Side-chain replacements in a minibinder against a bacterial HEPN domain-containing protein

Target sequence: MAGSIKALSKYRFERCFEELENSKILLDSGKFKLSLNRSYYSIFHAMRAVNVLDDFDSSKHSGVIAHFNQFHVKEGHFPKEASKIIRTASEMREHADYEDFFVASRQEAEEQFLKAEKFHNLVQDYLETMNIL

Starting binder sequence: QPFRLSPEQRRRAIDLRLALDRARNRHSGNERVRTSAKRAIRGLMAPEEEGEGAFEAGLRHTRAALRHLRSLDRSVYRRVRRAYRALQ

Predicted complex (target, then binder):
């Protein structure tokens, strides 16, 4: 049982890194809106990699975010900055989804990539502490 | 005088950090790669107000990661080395 939870956490964290790499490729190619999208999903998969340690999953983005904030950020496993990173990435994704003429700048995409990289590193440190990695 | 990276140096540091992240992800079970890559990334990400010493420590730990990767993973070794050289 613990082994399969560990394996699922590792798998989701690998998905996090794949999305982070994809975000950088898209950023370098000038595909800023797509890069923003990949940065968000990098963060999302990282949250799922942590949440599975509580045997938690949700089909809703809001459920994943709420659990991570309540049971990990609030409990001091991550700095409050982690919640800010999640909020900004989620808002940026929502703006891109709802605004017909949304245009992402290089600066916006790069900033979100850097925040996603920071989030990836915070989660990696935590998973190492938990003997998942 | 405050330590400061040029925009180009910042971009090259990002490339190096991502290569180190790949090394850390692929070889999470190798203590020496994991530790050296983690320390390298930390130094390379340090705020500029922490000074040139943090960045130079990041480069020193990059060289340690390269030593551990050389015989372990040729593909990741070459990627980290290329990004490291571009920053020099």
């Amino acid at each position: 049982m613990a082994g399969s939870i560990k394996a699922l956490s590792k798998y989701r964290f690998e998905r996090c890194f794949e999305e982070l790499e994809n975000s950088k490729i898209l950023l370098d190619s000038g595909k800023f809106k797509l890069s923003l999208n990949r940065s968000y999903y990098s963060i999302f998969h990282a949250m799922r990699a942590v949440n599975v340690l509580d045997d938690f999953d949700s089909s809703k983005h809001s459920g994943v975010i709420a659990h991570f904030n309540q049971f990990h950020v609030k409990e001091g496993h991550f700095p409050k900055e982690a919640s800010k990173i999640i909020r900004t990435a989620s808002e940026m994704r929502e703006h891109a989804d709802y605004e017909d003429f949304f245009v992402a700048s290089r600066q916006e995409a790069e900033e979100q990539f850097l925040k996603a990289e920071k989030f990836h590193n915070l989660v990696q440190d935590y998973l190492e502490t938990m003997n998942i990695l | 005088q405050p330590f400061r990276l040029s925009p180009e140096q910042r971009r090259r540091a990002i490339d190096l950090r991502l290569a180190l992240d790949r090394a850390r992800n692929r070889h999470s079970g190798n203590e020496r790669v994991r530790t050296s890559a983690k320390r390298a990334i930390r130094g390379l990400m340090a705020p500029e107000e922490e000074g040139e010493g943090a960045f130079e420590a990041g480069l020193r730990h990059t060289r340690a990661a390269l030593r551990h990767l050389r015989s372990l993973d040729r593909s990741v070794y070459r990627r980290v080395r290329r990004a490291y050289r571009a920053l020099q």

Every structure and every effect on binding described here was predicted by computer, and none was measured.

1. The first step made the replacement L18K in the binder's first helix. For binding to the target, it was predicted to be severely detrimental relative to the starting design. L18 had rested against target F17, L20, K24 and F113, whereas the variant could not be placed on the target with confidence. A charged lysine was probably ill suited to this largely nonpolar patch, especially beside another lysine. L18 was kept.

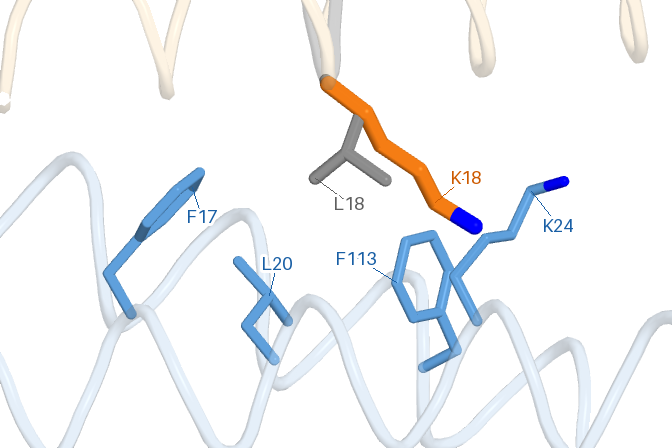
L18K laid onto the earlier design's pose near target F17, L20, K24 and F113, with the old side chain gray, the new one orange and target residues blue. Each close-up shows one of several predicted models, with close polar atoms joined by dashes; some don't hold up in repeat predictions, and the text doesn't count them.

2. This step made I41M in the binder's second helix. Its computed effect on binding was essentially null. Both isoleucine and methionine only grazed target N121, so exchanging one nonpolar side chain for another presumably mattered little. Some contacts shifted elsewhere without net benefit, and the starting design remained the best design so far.

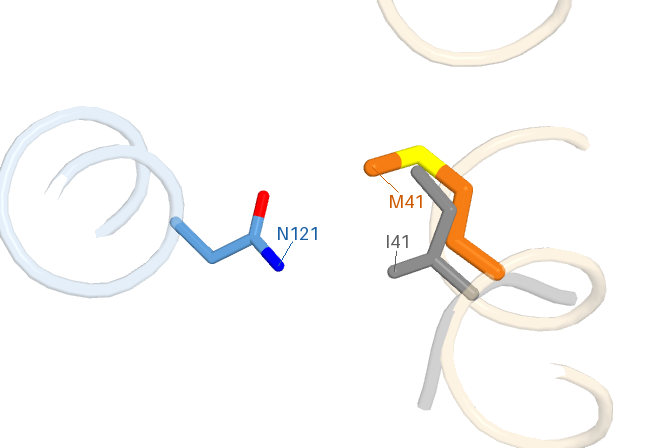
I41M beside target N121.

3. This step paired R24W with N25D in the first helix. Predicted binding suffered greatly. Binder R24 had lain against target Q124 and formed salt bridges with D125 and E128, while binder N25 had touched target F17 and hydrogen-bonded to H120. No reliable bound arrangement emerged for the variant. Removing a positive charge and adding a negative one near acidic target residues may have been responsible, but the two effects could not be separated. Neither replacement was kept.

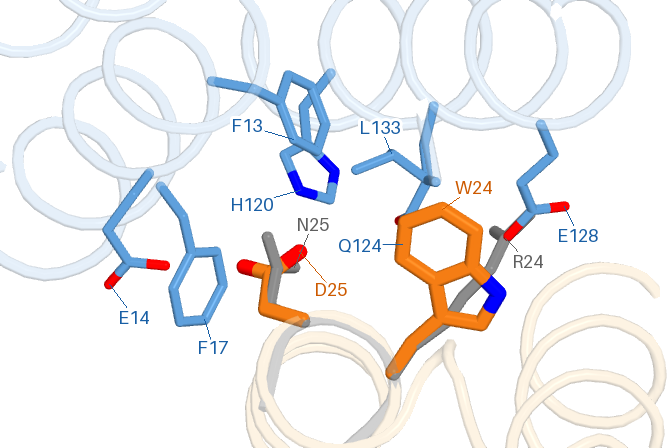
R24W and N25D laid onto the earlier design's pose, with target F17, H120, Q124 and E128 among the residues drawn.

4. This step combined R22A in the first helix with P47A in the second. Interaction with the target was predicted to be favored. Binder A22 still touched target F17, though the arginine's salt bridge to target E21 was gone, and position 47 made no lasting target contact before or after. The contacts did not explain the gain. Alanine's preference for helices might have helped at either site. Both replacements entered the best design so far.

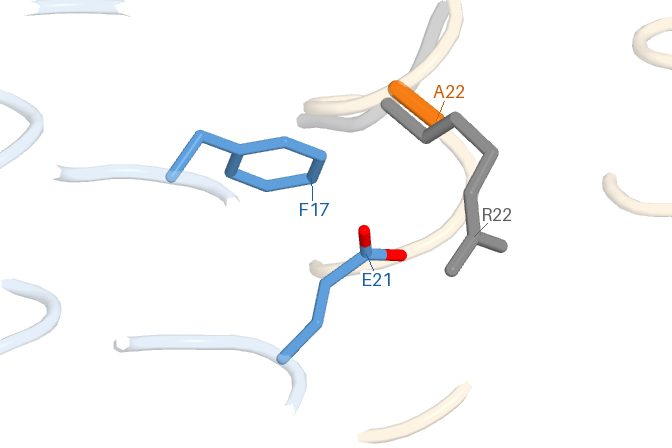
R22A beside target F17 and E21.

5. This step made R34K in the second helix. The modelled interface became neither clearly stronger nor weaker. Lysine lay against target E128 as arginine had, and binder N25 gained a hydrogen bond to target Q124. Either long, basic side chain appeared adequate here, and R34 was kept.

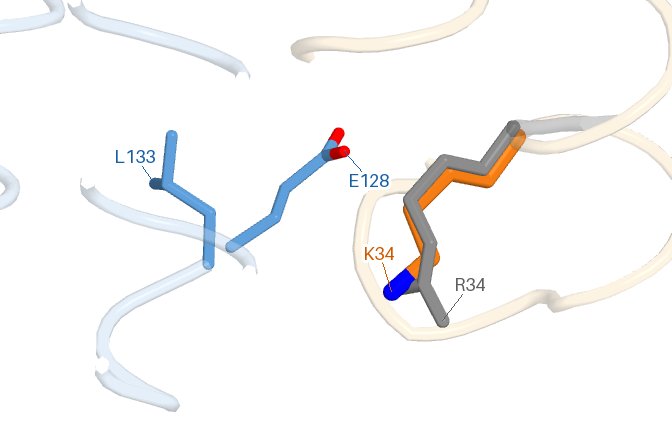
R34K near target E128 and L133.

6. This step made N25F in the first helix. It was predicted to be beneficial for binding. The asparagine's contact with target F17 and hydrogen bond to H120 gave way to packing of the phenylalanine against target F13, E14 and L133. Elsewhere, binder R11 gained a backbone hydrogen bond with target K24, and binder M45 reached target E117. The large ring probably covered nonpolar surface that asparagine could not, and N25F joined the best design so far.

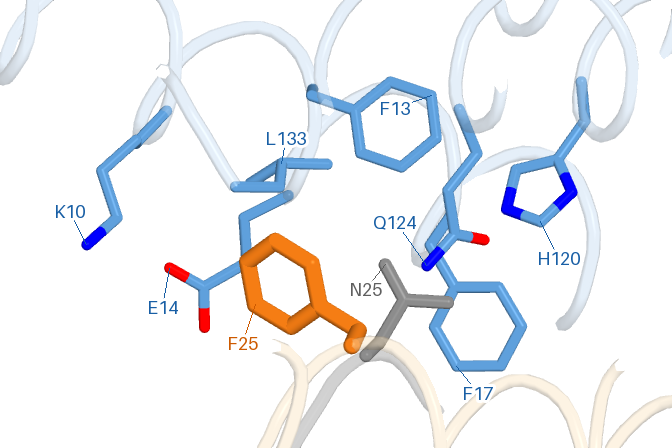
N25F among target F13, E14, F17, H120 and L133.

7. This step paired I14R with R17E in the first helix. The computed effect on binding was strongly unfavorable. Binder I14 had packed against target K24 and F113, and binder R17 had formed a salt bridge with target E117. The variant's position on the target was left uncertain. Each replacement would have brought like charges together, arginine by target K24 and glutamate by target E117, so either could have done the damage. Both were discarded.

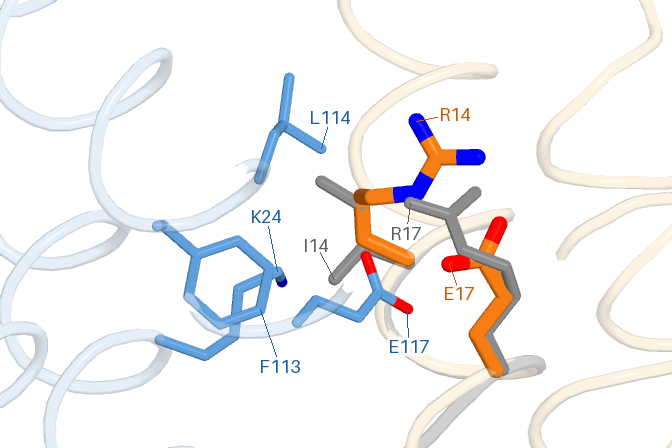
I14R and R17E laid onto the earlier design's pose near target K24, F113, L114 and E117.

8. This step combined S28F, in the loop after the first helix, with M45Y in the second helix. Predicted binding was practically unaffected. Binder F28 touched target L133 just as serine had. Binder Y45 kept the methionine's contact with target E117, lost that with K118 and hydrogen-bonded to the backbone of target L114. The two larger rings seemed to add little overall, and neither was carried forward.

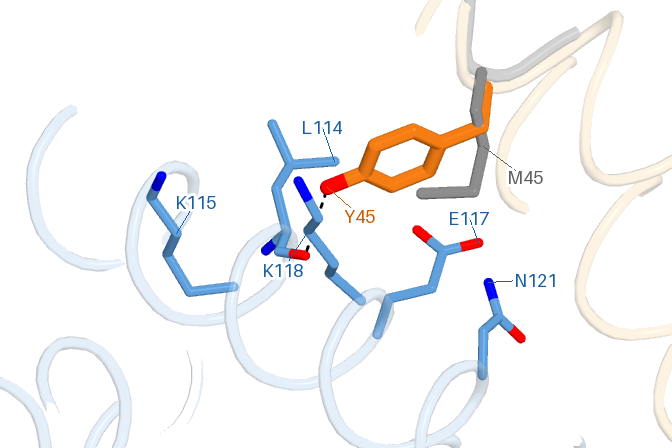
M45Y near target L114, E117 and K118.

9. This step made R17N in the first helix. Interaction with the target was predicted to be heavily disfavored. Arginine had both packed against target E117 and paired with its charge, but with the short, neutral asparagine no dependable complex was obtained. Because this replacement stood alone, it showed that the prediction was sensitive to position 17 itself, probably through the reach and charge needed to engage E117. R17 stayed.

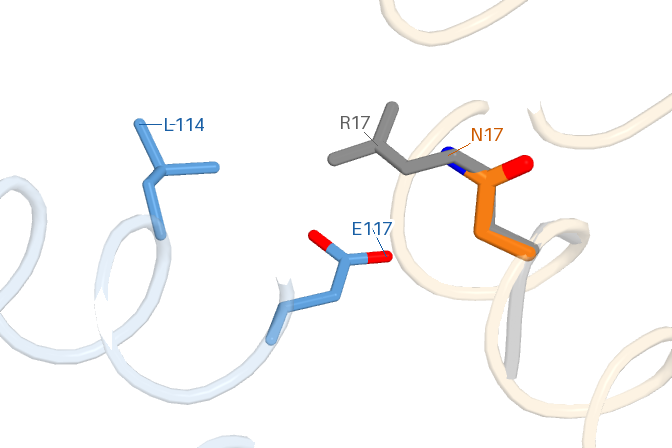
R17N laid onto the earlier design's pose near target L114 and E117.

10. This step made K38R in the second helix. The modelled interface remained about as strong as that of the best design so far. Arginine preserved the lysine's salt bridge to target D125, suggesting that either positive group could serve. Binder R17 lost its packing against target E117 at no evident cost. K38 was retained.

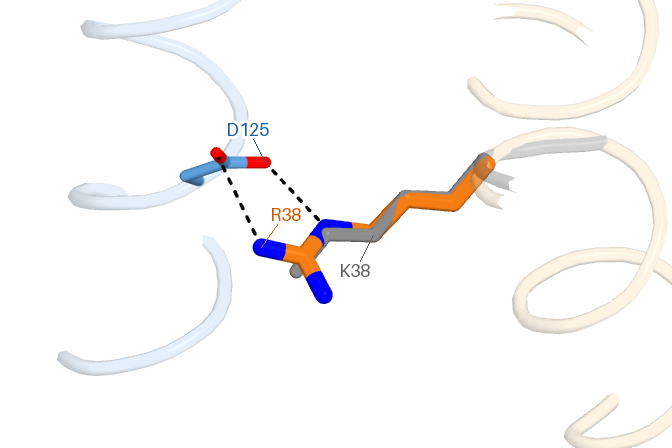
K38R beside target D125.

11. This step paired R11S with D21N in the first helix. For binding to the target, the pair was predicted to be beneficial. Binder S11 hydrogen-bonded to target K24, where R11 had made a backbone hydrogen bond. Binder N21 kept the aspartate's packing against target F17 and H120, no longer held a negative charge near E117, and gained a hydrogen bond to target N121. Relief of charge repulsion was plausible at both sites, although neither was tested alone. Both replacements entered the best design so far.

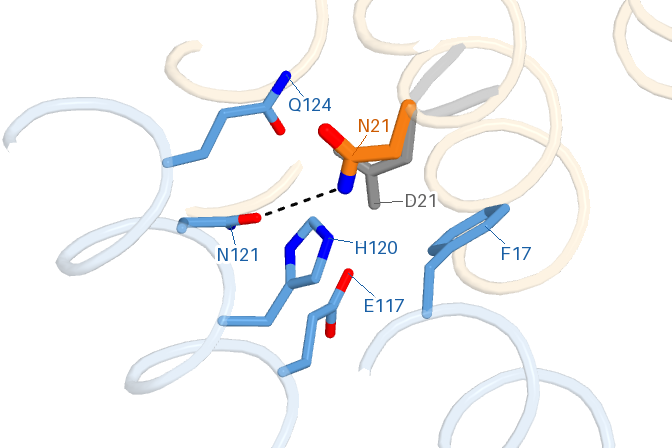
D21N among target F17, E117, H120, N121 and Q124.

12. This step combined R17K with F25V in the first helix. The computed effect on binding was unfavorable. Binder K17 maintained the salt bridge to target E117. However, where F25 had packed against target K10, F13, E14 and L133, valine only brushed F13 and Q124, and binder N21 lost its hydrogen bond to target N121. The smaller side chain at position 25 was the likelier cause, though lysine could have contributed. Neither replacement was kept.

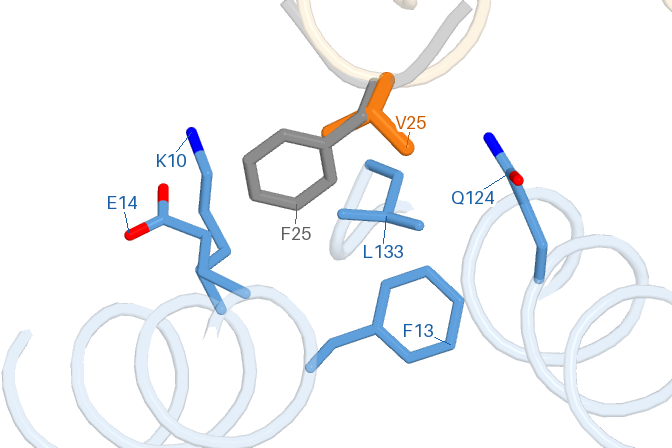
F25V near target K10, F13, E14, Q124 and L133.

13. This step paired F25Y in the first helix with I41V in the second. Predicted binding was little changed. Binder Y25 still packed against target F13, E14 and L133, losing the contact with K10 but adding a hydrogen bond to E14. Binder V41, like isoleucine, scarcely reached target N121. The result was consistent with a preference for an aromatic ring at position 25, with no apparent reward for the hydroxyl. The best design so far stood.

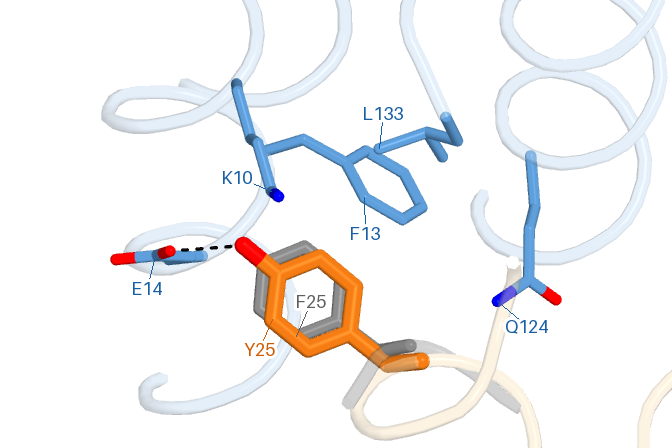
F25Y near target K10, F13, E14 and L133.

14. This step combined L18Y with R24Q in the first helix. Interaction with the target was predicted to be sharply disfavored. Binder L18 had fitted against target L20, K24 and F113, and binder R24 had bridged to target D125 and E128, but the variant yielded no trustworthy binding geometry. Tyrosine may have crowded the leucine's site, and glutamine lacked the charge for salt bridges. Their shares of the loss were unknown, and both were dropped.

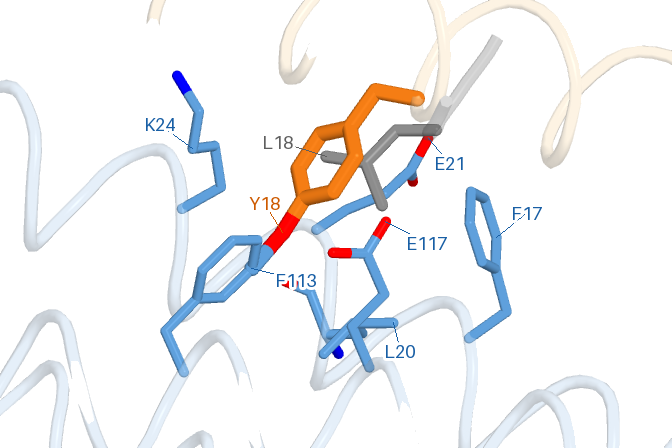
L18Y laid onto the earlier design's pose near target F17, L20, K24 and F113.

15. This step paired R24Y in the first helix with S28M in the following loop. The modelled interface became neither appreciably stronger nor weaker. Binder Y24 gave up the arginine's salt bridges but packed against target Q124 and E128 and hydrogen-bonded to E128. Binder M28 touched target K10 as well as L133, and binder R34 gained a salt bridge to target E128. These contacts may have compensated, so a positive charge at position 24 was not indispensable. The pair was not adopted.

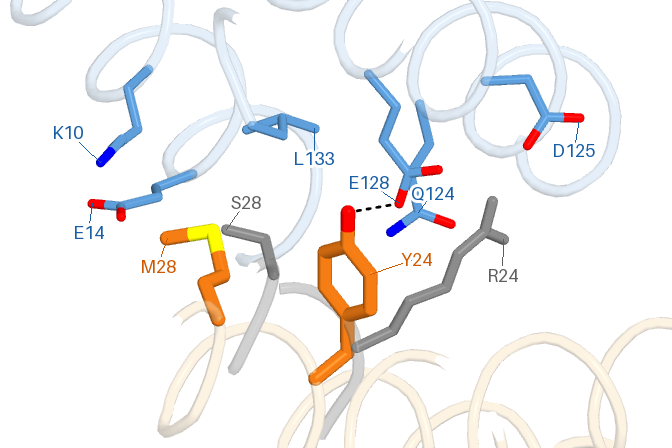
R24Y and S28M near target K10, Q124, D125, E128 and L133.

16. This step combined R24H in the first helix with K38Y in the second. The pair was predicted to be detrimental to binding. Hydrogen bonds from binder H24 to target E128 and from binder Y38 to target D125 took the place of the salt bridges at both positions. Binder N21 also lost its contacts with target H120 and N121, and binder F25 left target L133. Withdrawing two positive charges from this acidic patch probably cost more than the new bonds returned. R24 and K38 were kept.

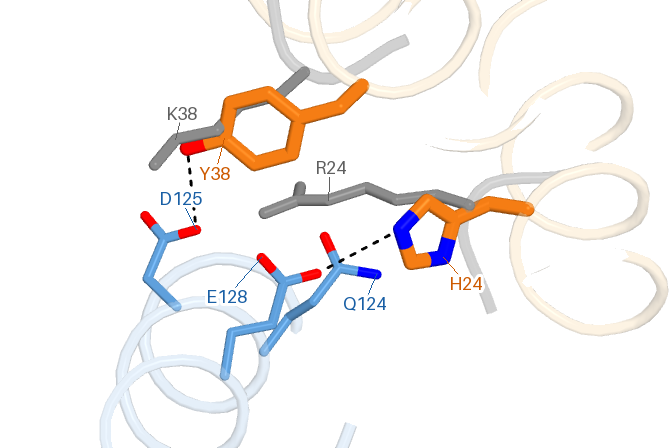
R24H and K38Y near target Q124, D125 and E128.

17. This step paired N21F in the first helix with K38R in the second. The computed effect on binding was close to null. Binder F21 gave up the hydrogen bond to target N121 but packed against target F17, E117, H120 and N121. Binder R38 this time made only glancing contact with target D125 and E128. Broader packing may have offset the lost polar interactions, and position 21 evidently had room for a ring. Neither replacement was carried forward.

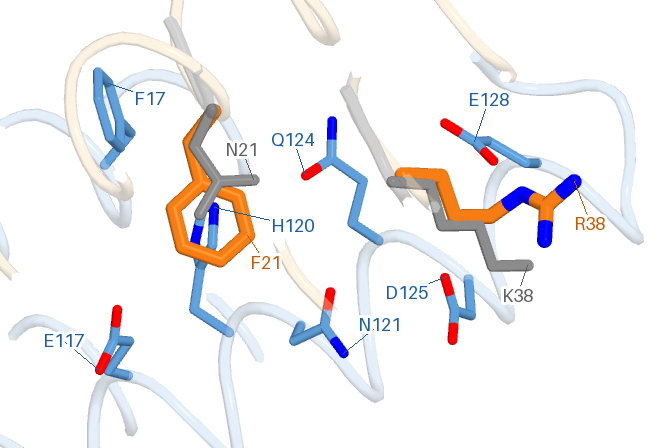
N21F and K38R near target F17, E117, H120, N121, D125 and E128.

18. This step combined I14T with R24F in the first helix. Predicted binding suffered. The smaller, more polar binder T14 still touched target K24 and F113 but no longer reached L114. Binder F24 packed against target Q124 and E128 without the arginine's salt bridges or the hydrogen bond that tyrosine had offered. Binder K38 gained a salt bridge to target E128, apparently too little to compensate. Either replacement could have caused the decline, and both were discarded.

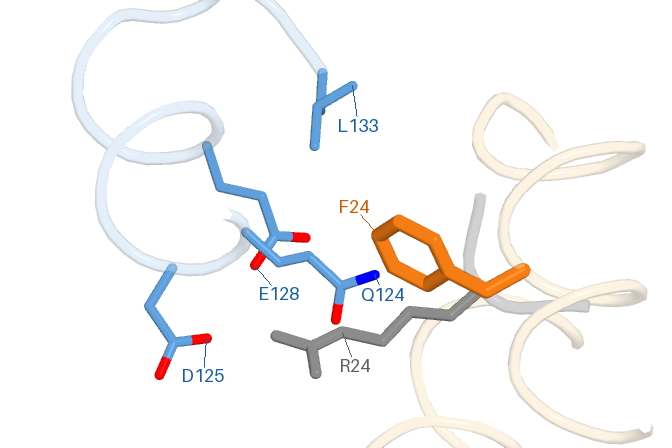
R24F near target Q124, D125, E128 and L133.

19. This step paired R17H with N21T in the first helix. Interaction with the target was predicted to be disfavored. Binder H17 touched target E117 and hydrogen-bonded to it, but the salt bridge was gone. Binder T21 kept the packing against target F17 and H120 while its hydrogen bond moved from target N121 to E117. A weaker hold on E117 from position 17 would fit the result with R17N, although threonine's part was not isolated. Neither replacement was kept.

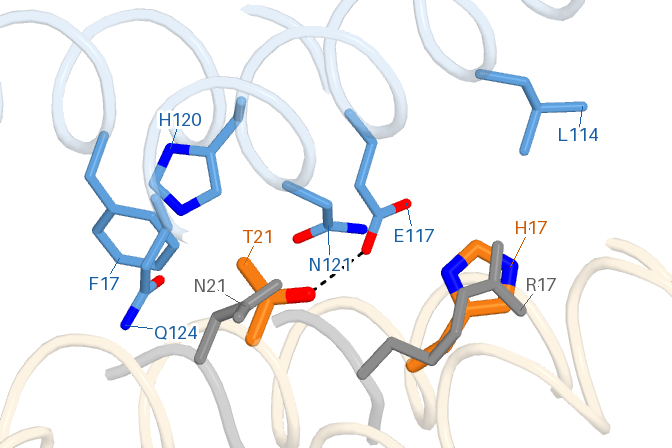
R17H and N21T near target F17, E117, H120 and N121.

The best design overall came from step 11 and carried R11S, D21N, R22A, N25F and P47A. It was predicted to bind far better than the starting design, with a confidently modelled interface.

Final binder sequence: QPFRLSPEQRSRAIDLRLALNAARFRHSGNERVRTSAKRAIRGLMAAEEEGEGAFEAGLRHTRAALRHLRSLDRSVYRRVRRAYRALQ

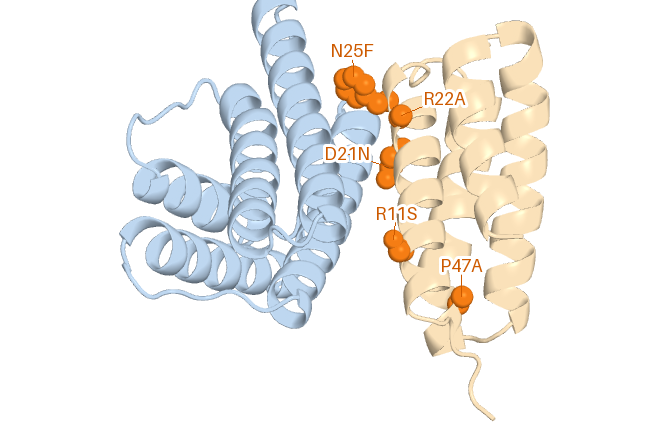
The whole final complex, with the target pale blue, the binder pale orange and the side chains that differ from the start shown as orange spheres.

Against this target, the predictions favored a first helix that combined nonpolar packing with well-placed positive charges. Binder I14 and L18 covered the patch around target L20, K24, F113 and L114. An aromatic ring at binder position 25, phenylalanine or tyrosine, suited target F13, E14 and L133. Position 17 favored a long, basic side chain facing target E117, while R24 and, from the second helix, K38 met the acidic patch at target D125 and E128. Tyrosine could stand in at position 24 when accompanied by S28M. Position 21 accommodated an uncharged asparagine or phenylalanine against target F17 and H120, and small side chains sufficed at positions 11 and 22. Conservative replacements at 34, 38 and 41 made little difference.

The clearest things to avoid, according to the predictions, were lysine at binder position 18 and a short, neutral side chain at 17. Paired replacements also argued, less directly, against charged or polar residues at 14, a bulky ring at 18, small or acidic residues at 25, negative charge near target E117, and removing both positive charges opposite target D125.